Biochemist: A tyrosine on the target's helix meets three binder side chains at once. The target is a dodecin domain-containing protein from Gammaproteobacteria, and the binder is a nanobody, numbered sequentially rather than by an antibody scheme.

Target: MMSVSSVSNVSAASPVSFQDALQKGYARASQTLRGIETIEIVAERANVEAGEVKEYVVDLKIVFTLEK

Starting nanobody: QVQLQESGGGLVQAGGSLRLSCAASGSGIYIIEMGWYRQAPGKEREFVAAITPLGTPNYRDSVKGRFTISRDNAKNTVYLQMNSLKPEDTAVYYCAAFLLSGRIGRMYWGQGTQVTVSS

Folding the sequences together gives this model.
């Protein structure tokens, strides 16, 4: 049996925190991707509107295996 | 260095109970999901149970209602309460954690603990 690793780049956002954004990003990815091997935080940013932080965003690199 | 430390395995009569625990240690770790897999002789490793930091559990169907997974986030520790044990539950139980150490999240595995259920 051979396996192939693929990469998905995902941005996830939260009005609460970077950690909450990460958890939401992982939860979303795990619903659609099987065989997640690694997740890397590539970047974090806060989106500001009218002088206020509106959301915390994480950019994630997700490596996963295509099974069988 | 991330380490997973398991305990609680052993020999028990059918119908009995065991409680497994697994603690994750390491500087700056953030647990994404933690739980157990098991492997009986001559069989493939199979999923048993896992839990997120928000407390959402997931179970293999064959253990649902008999096993309960819980967590202590302050200690980065999860527990597996195994009730109504059957000989079919005999296996090496491996703690597994998907966690970030720094910017990289990946799966980590414990050394395994033997659970033997005799009739």
């Amino acid at each position: 049996m051979m396996s192939v690793s693929s990469v998905s780049n995902v941005s996830a956002a939260s009005p609460v925190s970077f950690q909450d954004a990460l958890q939401k990003g992982y939860a979303r990815a795990s619903q659609t991707l099987r065989g997640i091997e690694t997740i890397e935080i590539v970047a974090e940013r806060a989106n500001v509107e009218a002088g206020e932080v509106k959301e915390y965003v994480v950019d994630l690199k997700i490596v996963f295996t295509l099974e069988k | 260095q991330v380490q997973l430390q398991e305990s609680g395995g052993g020999l028990v009569q059918a119908g009995g109970s065991l409680r497994l625990s697994c603690a994750a240690s390491g500087s700056g770790i953030y647990i994404i999901e933690m739980g157990w897999y098991r492997q009986a002789p001559g069989k493939e490793r199979e999923f048993v149970a896992a839990i997120t930091p928000l407390g959402t559990p997931n179970y293999r169907d064959s253990v649902k209602g008999r096993f309960t997974i819980s967590r202590d986030n302050a200690k980065n520790t999860v527990y597996l309460q195994m009730n109504s044990l059957k000989p079919e539950d005999t296996a090496v139980y491996y703690c597994a954690a998907f966690l970030l150490s720094g910017r990289i999240g990946r799966m980590y595995w414990g050394q395994g603990t033997q659970v033997t259920v005799s009739s």

Structural biologist: That is Tyr26. The nanobody's CDR1 and CDR2 loops meet its helix, while CDR3 also pairs with a neighbouring target strand at Ile39 and Ile41. All structures and binding effects here are computed, not measured. Each design makes one replacement in the baseline, the best design so far, and only improvements carry forward.

Biochemist: Binder Leu100 rests against target Leu22 and Ile41. What is the expected effect of Leu100→Asn?

Structural biologist: It is expected to diminish binding. No reliable binding geometry emerges, plausibly because a polar amide is a poor partner for two hydrocarbon side chains.

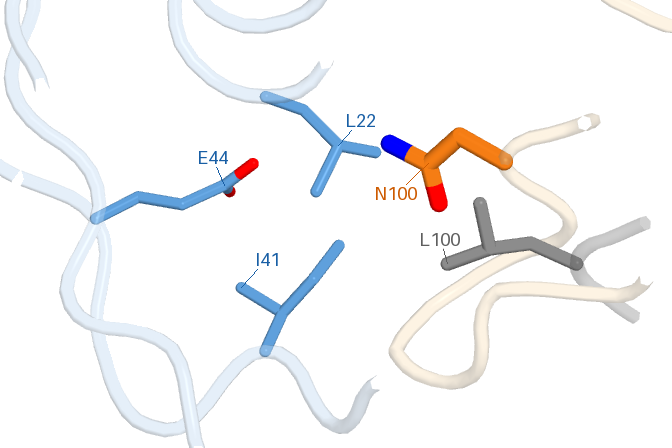
Leu100→Asn, with the old side chain gray, the new one orange, and target Leu22, Ile41 and Glu44 blue. These views use one predicted model apiece and draw its polar contacts as dashes; the text follows the consensus of the predictions, so the two can differ.

Biochemist: In CDR1, Tyr30 lies against target Gln19, Leu22 and Gln23, hydrogen-bonding to the last. Does Tyr30→Ser enhance binding?

Structural biologist: No, predicted binding is essentially unaltered. Serine only grazes Gln19, but binder Ile32 gains contact with Leu22, which may compensate.

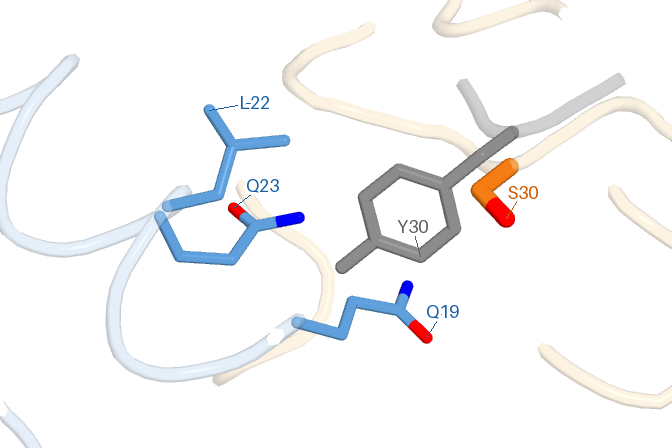
Tyr30→Ser beside target Gln19, Leu22 and Gln23.

Biochemist: In CDR3, Arg106 brushes target Glu37 and Thr38. Does Arg106→Lys weaken the interaction?

Structural biologist: No, the modelled interaction is essentially unaffected. Lysine keeps the positive charge and the same marginal contacts.

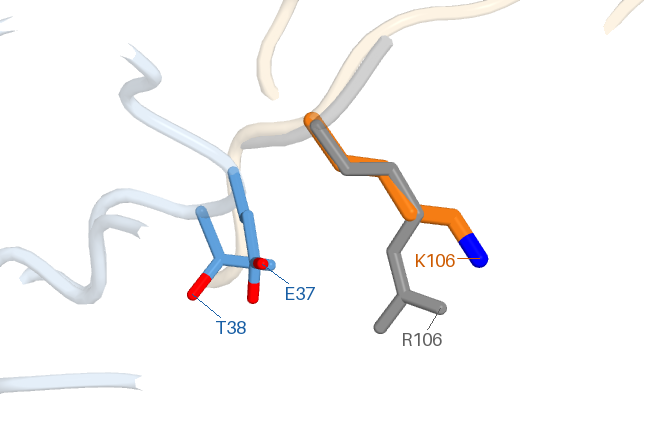
Arg106→Lys near target Glu37 and Thr38.

Biochemist: Back to binder Tyr30 on the target helix: tighter or looser binding after Tyr30→Met?

Structural biologist: Neither, really, in the prediction. Methionine retains packing with target Gln19 and Leu22 but loses Gln23, suggesting that this baseline can spare that hydrogen bond.

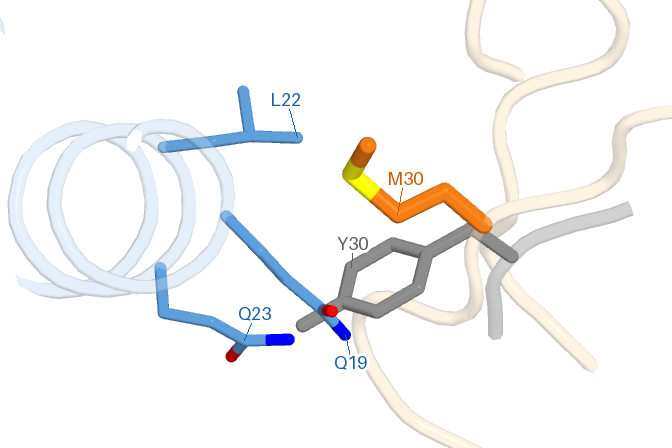
Tyr30→Met beside target Gln19, Leu22 and Gln23.

Biochemist: Gly105 in CDR3 shares a backbone hydrogen bond with target Ile39. Is binding worse or better with Gly105→Leu?

Structural biologist: It is predicted to be worse, and the complex has no dependable arrangement. Leucine may be too bulky where the two backbones approach each other.

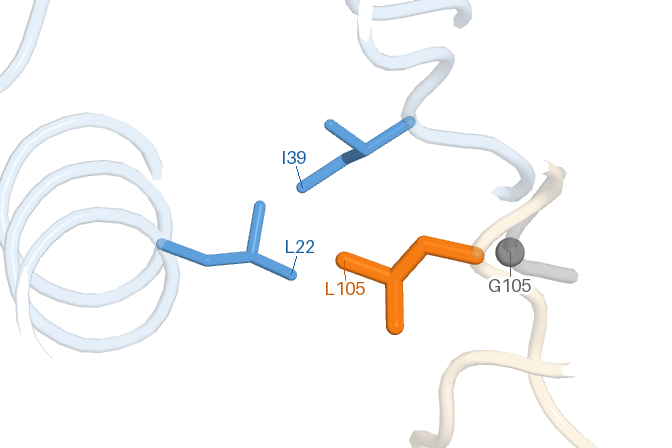
Gly105→Leu with target Leu22 and Ile39.

Biochemist: Phe98 in CDR3 touches target Tyr26 and the stretch from Ile36 to Ile39. Explain briefly how Phe98→Gln changes binding.

Structural biologist: It erodes predicted binding and leaves the nanobody's placement uncertain. A flexible, polar glutamine probably cannot replace a broad ring bridging helix and strand.

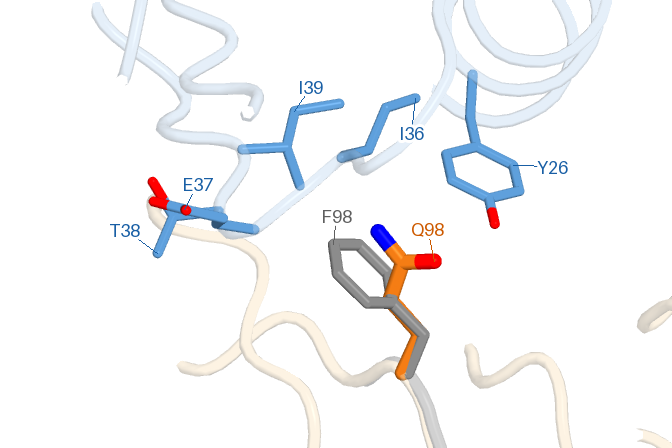
Phe98→Gln laid onto the baseline's pose, with target Tyr26 and Ile36 through Ile39.

Biochemist: Ile32 in CDR1 leans on target Tyr26. What effect is expected from Ile32→Thr?

Structural biologist: Diminished binding is expected, with no trustworthy structure to inspect. Threonine keeps the branching but is smaller and more polar, so it likely covers the ring less well.

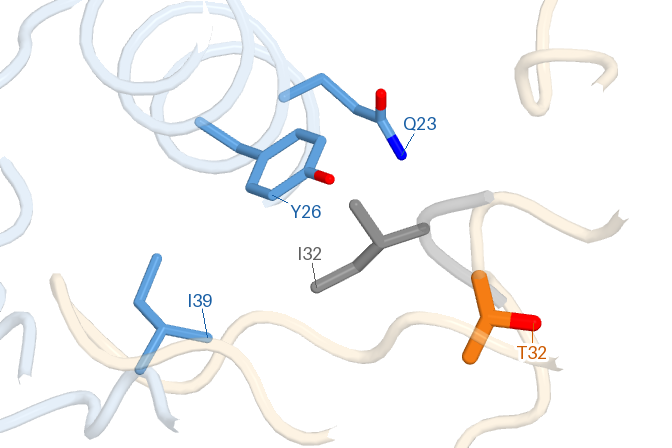
Ile32→Thr laid onto the baseline's pose, with target Gln23, Tyr26 and Ile39.

Biochemist: Pro53 in CDR2 contacts target Gln23. Is binding enhanced by Pro53→Ala?

Structural biologist: Yes, predicted binding is enhanced, and this becomes the baseline. Alanine still touches Gln23, binder Leu54 joins it, and binder Ile32 reaches target Leu22. Removing proline's backbone constraint may let the loops settle against the helix.

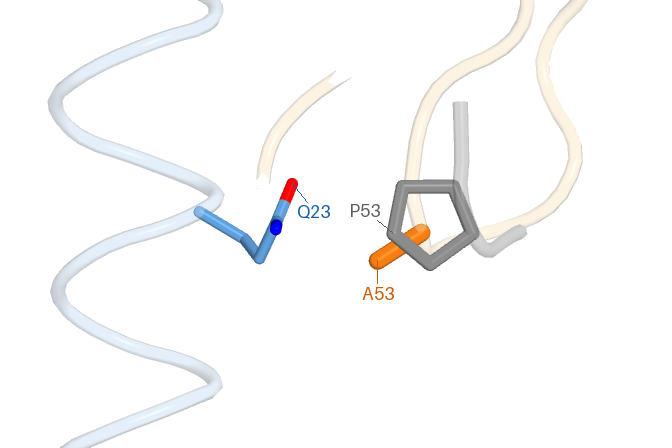
Pro53→Ala beside target Gln23.

Biochemist: Glu33 in CDR1 both touches target Tyr26 and hydrogen-bonds to it. Does Glu33→Ala weaken the interaction?

Structural biologist: Yes, it weakens the modelled interaction. Alanine still touches the tyrosine but cannot accept a hydrogen bond through its side chain, which suggests that the polar contact matters.

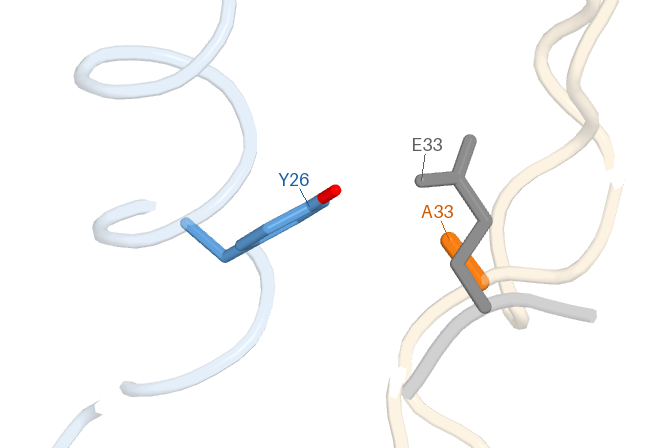
Glu33→Ala beside target Tyr26.

Biochemist: Binder Gly105 pairs with the backbone of target Ile39. Tighter or looser after Gly105→Ala?

Structural biologist: Much tighter, by prediction, so Ala105 joins Ala53 in the baseline. The backbone bond persists, binder Ile104 gains contact with target Thr38, and binder Tyr30 loses target Leu22. Alanine may steady the strand pairing by restricting the backbone, while fitting where leucine apparently cannot.

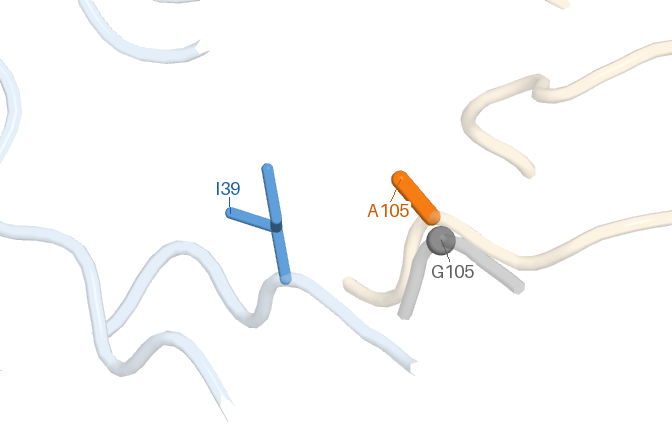
Gly105→Ala beside target Ile39.

Biochemist: Binder Tyr30 now touches target Gln19 and hydrogen-bonds to Gln23. Is binding worse or better with Tyr30→Thr?

Structural biologist: Far worse, as computed. Threonine keeps Gln19 but loses the bond, and a backbone hydrogen bond to Gln23 shifts from binder Ile32 to Ile31. Its branching may distort the loop. However, serine and methionine are tolerated in a different baseline, so the surroundings could also be responsible.

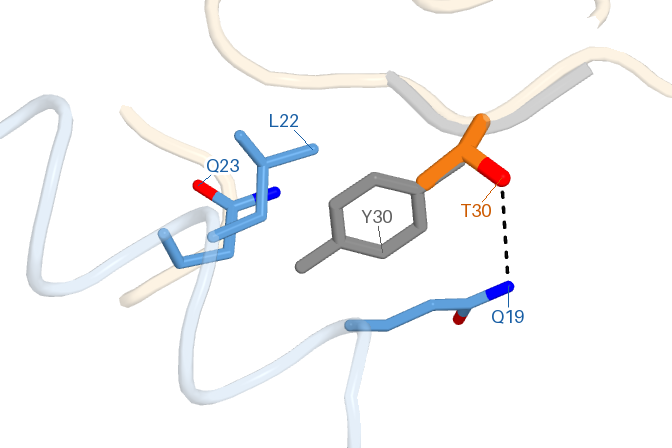
Tyr30→Thr beside target Gln19, Leu22 and Gln23.

Biochemist: Binder Ile32 sits against target Leu22 and Tyr26, with its backbone bonded to Gln23. How does Ile32→Asn change binding?

Structural biologist: It sharply erodes predicted binding, and no convincing complex emerges. Burying an amide against those nonpolar surfaces is probably costly.

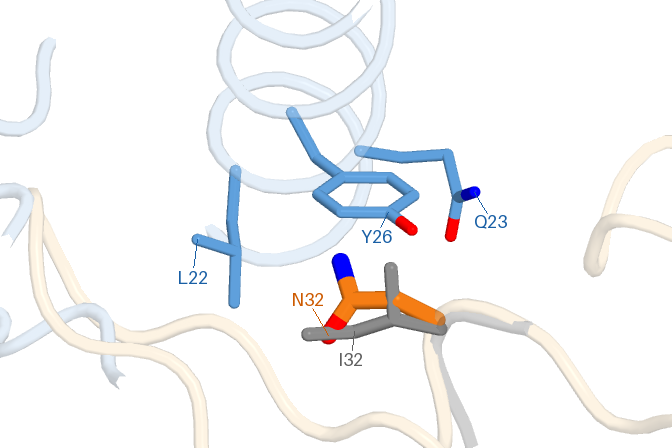
Ile32→Asn laid onto the baseline's pose, with target Leu22, Gln23 and Tyr26.

Biochemist: Binder Ala105 holds the backbone bond to target Ile39. What should we expect from Ala105→His?

Structural biologist: Greatly diminished binding is expected, with the geometry unresolved. Like leucine, histidine probably needs more room than the position offers.

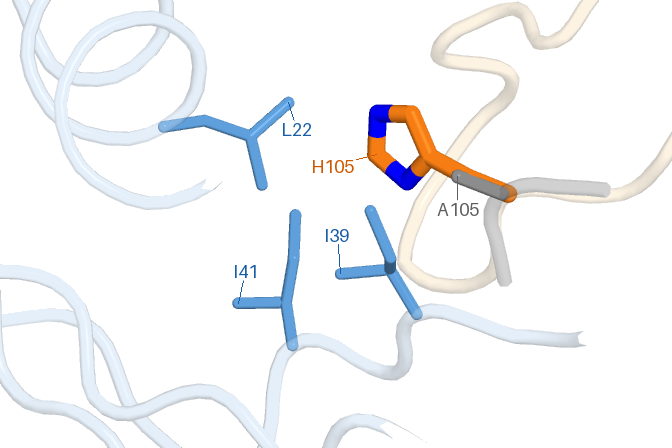
Ala105→His with target Leu22, Ile39 and Ile41.

Biochemist: With binder Ile32 now engaging target Leu22 and Gln23 as well as Tyr26, does Ile32→Thr enhance binding in this baseline?

Structural biologist: No, predicted binding is greatly diminished, again without a reliable placement. Together with asparagine, this points to a need for hydrophobic bulk here.

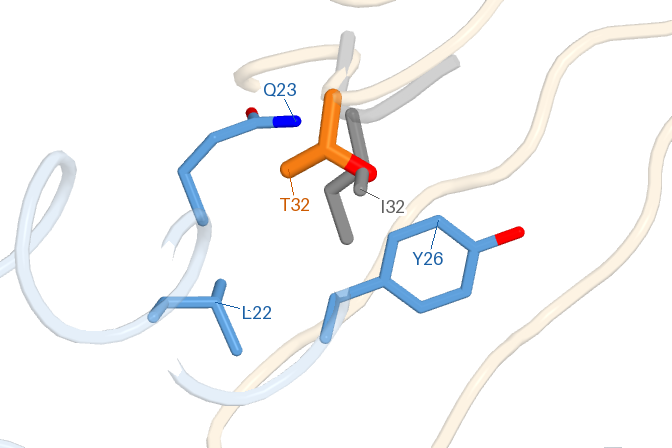
Ile32→Thr laid onto the current baseline's pose, with target Leu22, Gln23 and Tyr26.

Biochemist: Binder Phe98 nestles among target Tyr26, Thr38 and Ile39. Does Phe98→Tyr weaken the interaction?

Structural biologist: Yes, severely, in the prediction. Tyrosine keeps Tyr26, touches target Ile36 and hydrogen-bonds to its backbone, while binder Tyr30 regains target Leu22. But the ring leaves Thr38 and Ile39, so accommodating the hydroxyl seems to cost more in packing than the bond repays.

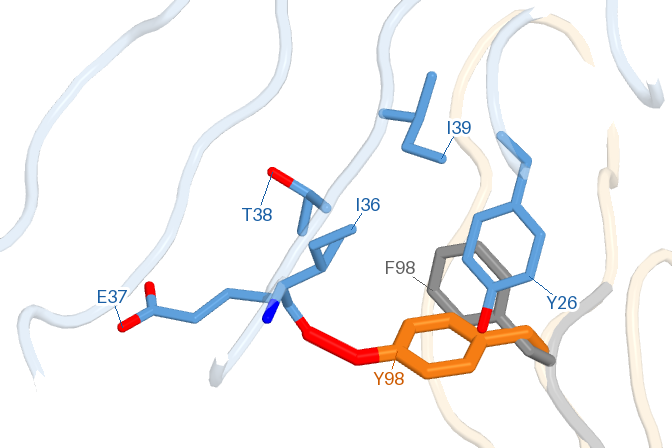
Phe98→Tyr with target Tyr26 and Ile36 through Ile39.

Biochemist: Binder Leu100 spans target Leu22 and Ile41. Tighter or looser after Leu100→Trp?

Structural biologist: Much looser, as modelled. Tryptophan keeps both and adds target Ile39 and Glu40, and binder Arg103 gains packing against Ile41. Yet binder Ile32 loses Leu22 and its backbone bond to Gln23, and binder Glu33 loses its bond to Tyr26. The large ring may pry CDR1 away from the helix.

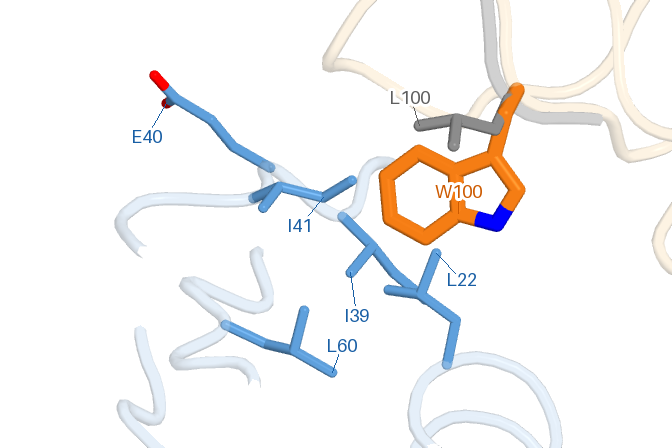
Leu100→Trp with target Leu22, Ile39, Glu40, Ile41 and Leu60.

Biochemist: Met107 in CDR3 only skims target Glu37. Briefly, how does Met107→Trp change binding?

Structural biologist: It boosts predicted binding, and Trp107 enters the baseline. Tryptophan hydrogen-bonds to the backbone of target Ile36, presumably through its ring NH, which may secure that end of the interface.

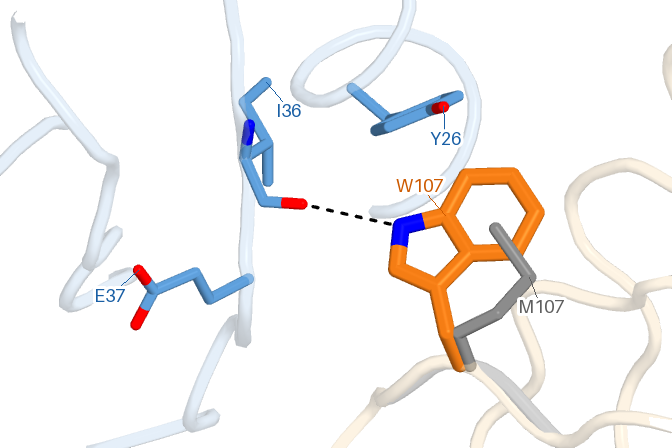
Met107→Trp with target Tyr26, Ile36 and Glu37.

Biochemist: Asn58 in CDR2 has no persistent contact with the target. What is the expected effect of Asn58→Lys?

Structural biologist: Essentially none is expected. Lysine finds no lasting partner either, so its charge probably lies too far away to matter.

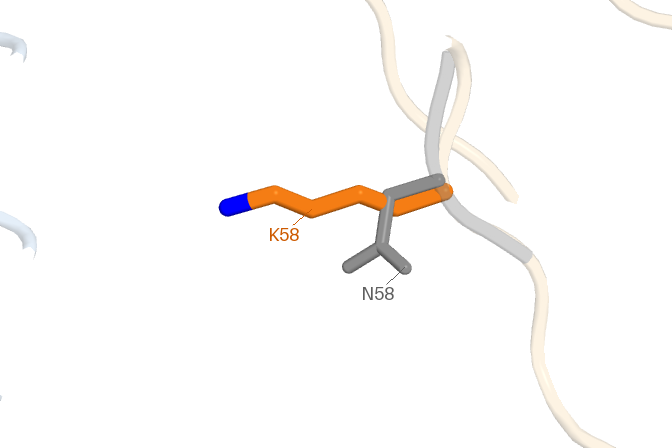
Asn58→Lys, with no target residue close enough to draw.

Biochemist: Binder Pro57 also lacks a regular partner on the target. Does Pro57→Ile enhance binding?

Structural biologist: No, computed binding is essentially unaltered. Isoleucine likewise stays out of the interface, which likely explains the indifference.

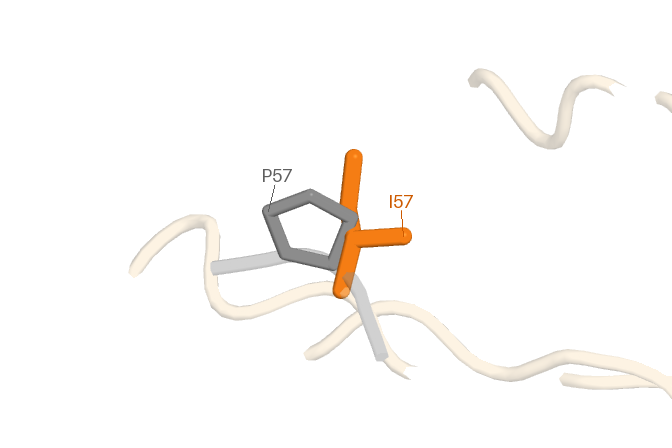
Pro57→Ile, with no target residue near enough to show.

Biochemist: Which design comes out best overall?

Structural biologist: The one combining Pro53→Ala, Gly105→Ala and Met107→Trp. It is predicted to bind far better than the start, with a confidently modelled interface.

Its sequence: QVQLQESGGGLVQAGGSLRLSCAASGSGIYIIEMGWYRQAPGKEREFVAAITALGTPNYRDSVKGRFTISRDNAKNTVYLQMNSLKPEDTAVYYCAAFLLSGRIARWYWGQGTQVTVSS

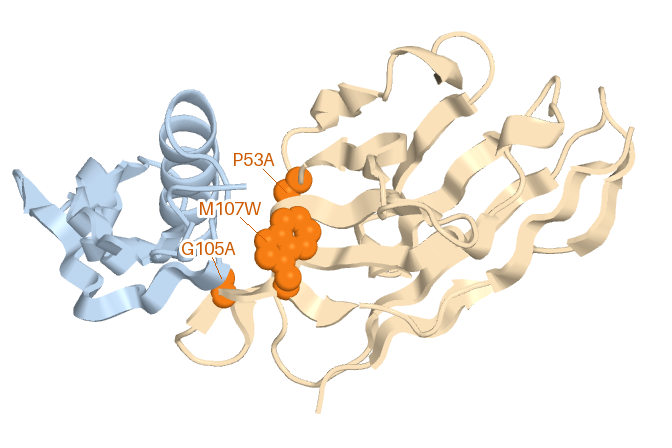
The whole final complex, with the target pale blue, the binder pale orange, and side chains that differ from the start as orange spheres.

Biochemist: So what does this target want from a binder?

Structural biologist: The predictions favor a closely fitted hydrophobic core, with binder Ile32, Phe98 and Leu100 covering target Leu22, Tyr26, Ile39 and Ile41. Along the target strand, they favor backbone pairing through binder Arg103 and Ala105, with alanine preferred over glycine, and a hydrogen bond from Trp107 to the backbone of target Ile36. On the helix, they favor a hydrogen-bond partner such as Glu33 for target Tyr26, alanine at binder position 53, and tyrosine over threonine at 30. The replacements at binder positions 57, 58 and 106 make little difference.

They disfavor polar replacements in the core, bulky side chains at 105, tryptophan at 100 and even an added hydroxyl at 98. New contacts appear to be a poor trade when they displace the existing fit to the helix or the strand.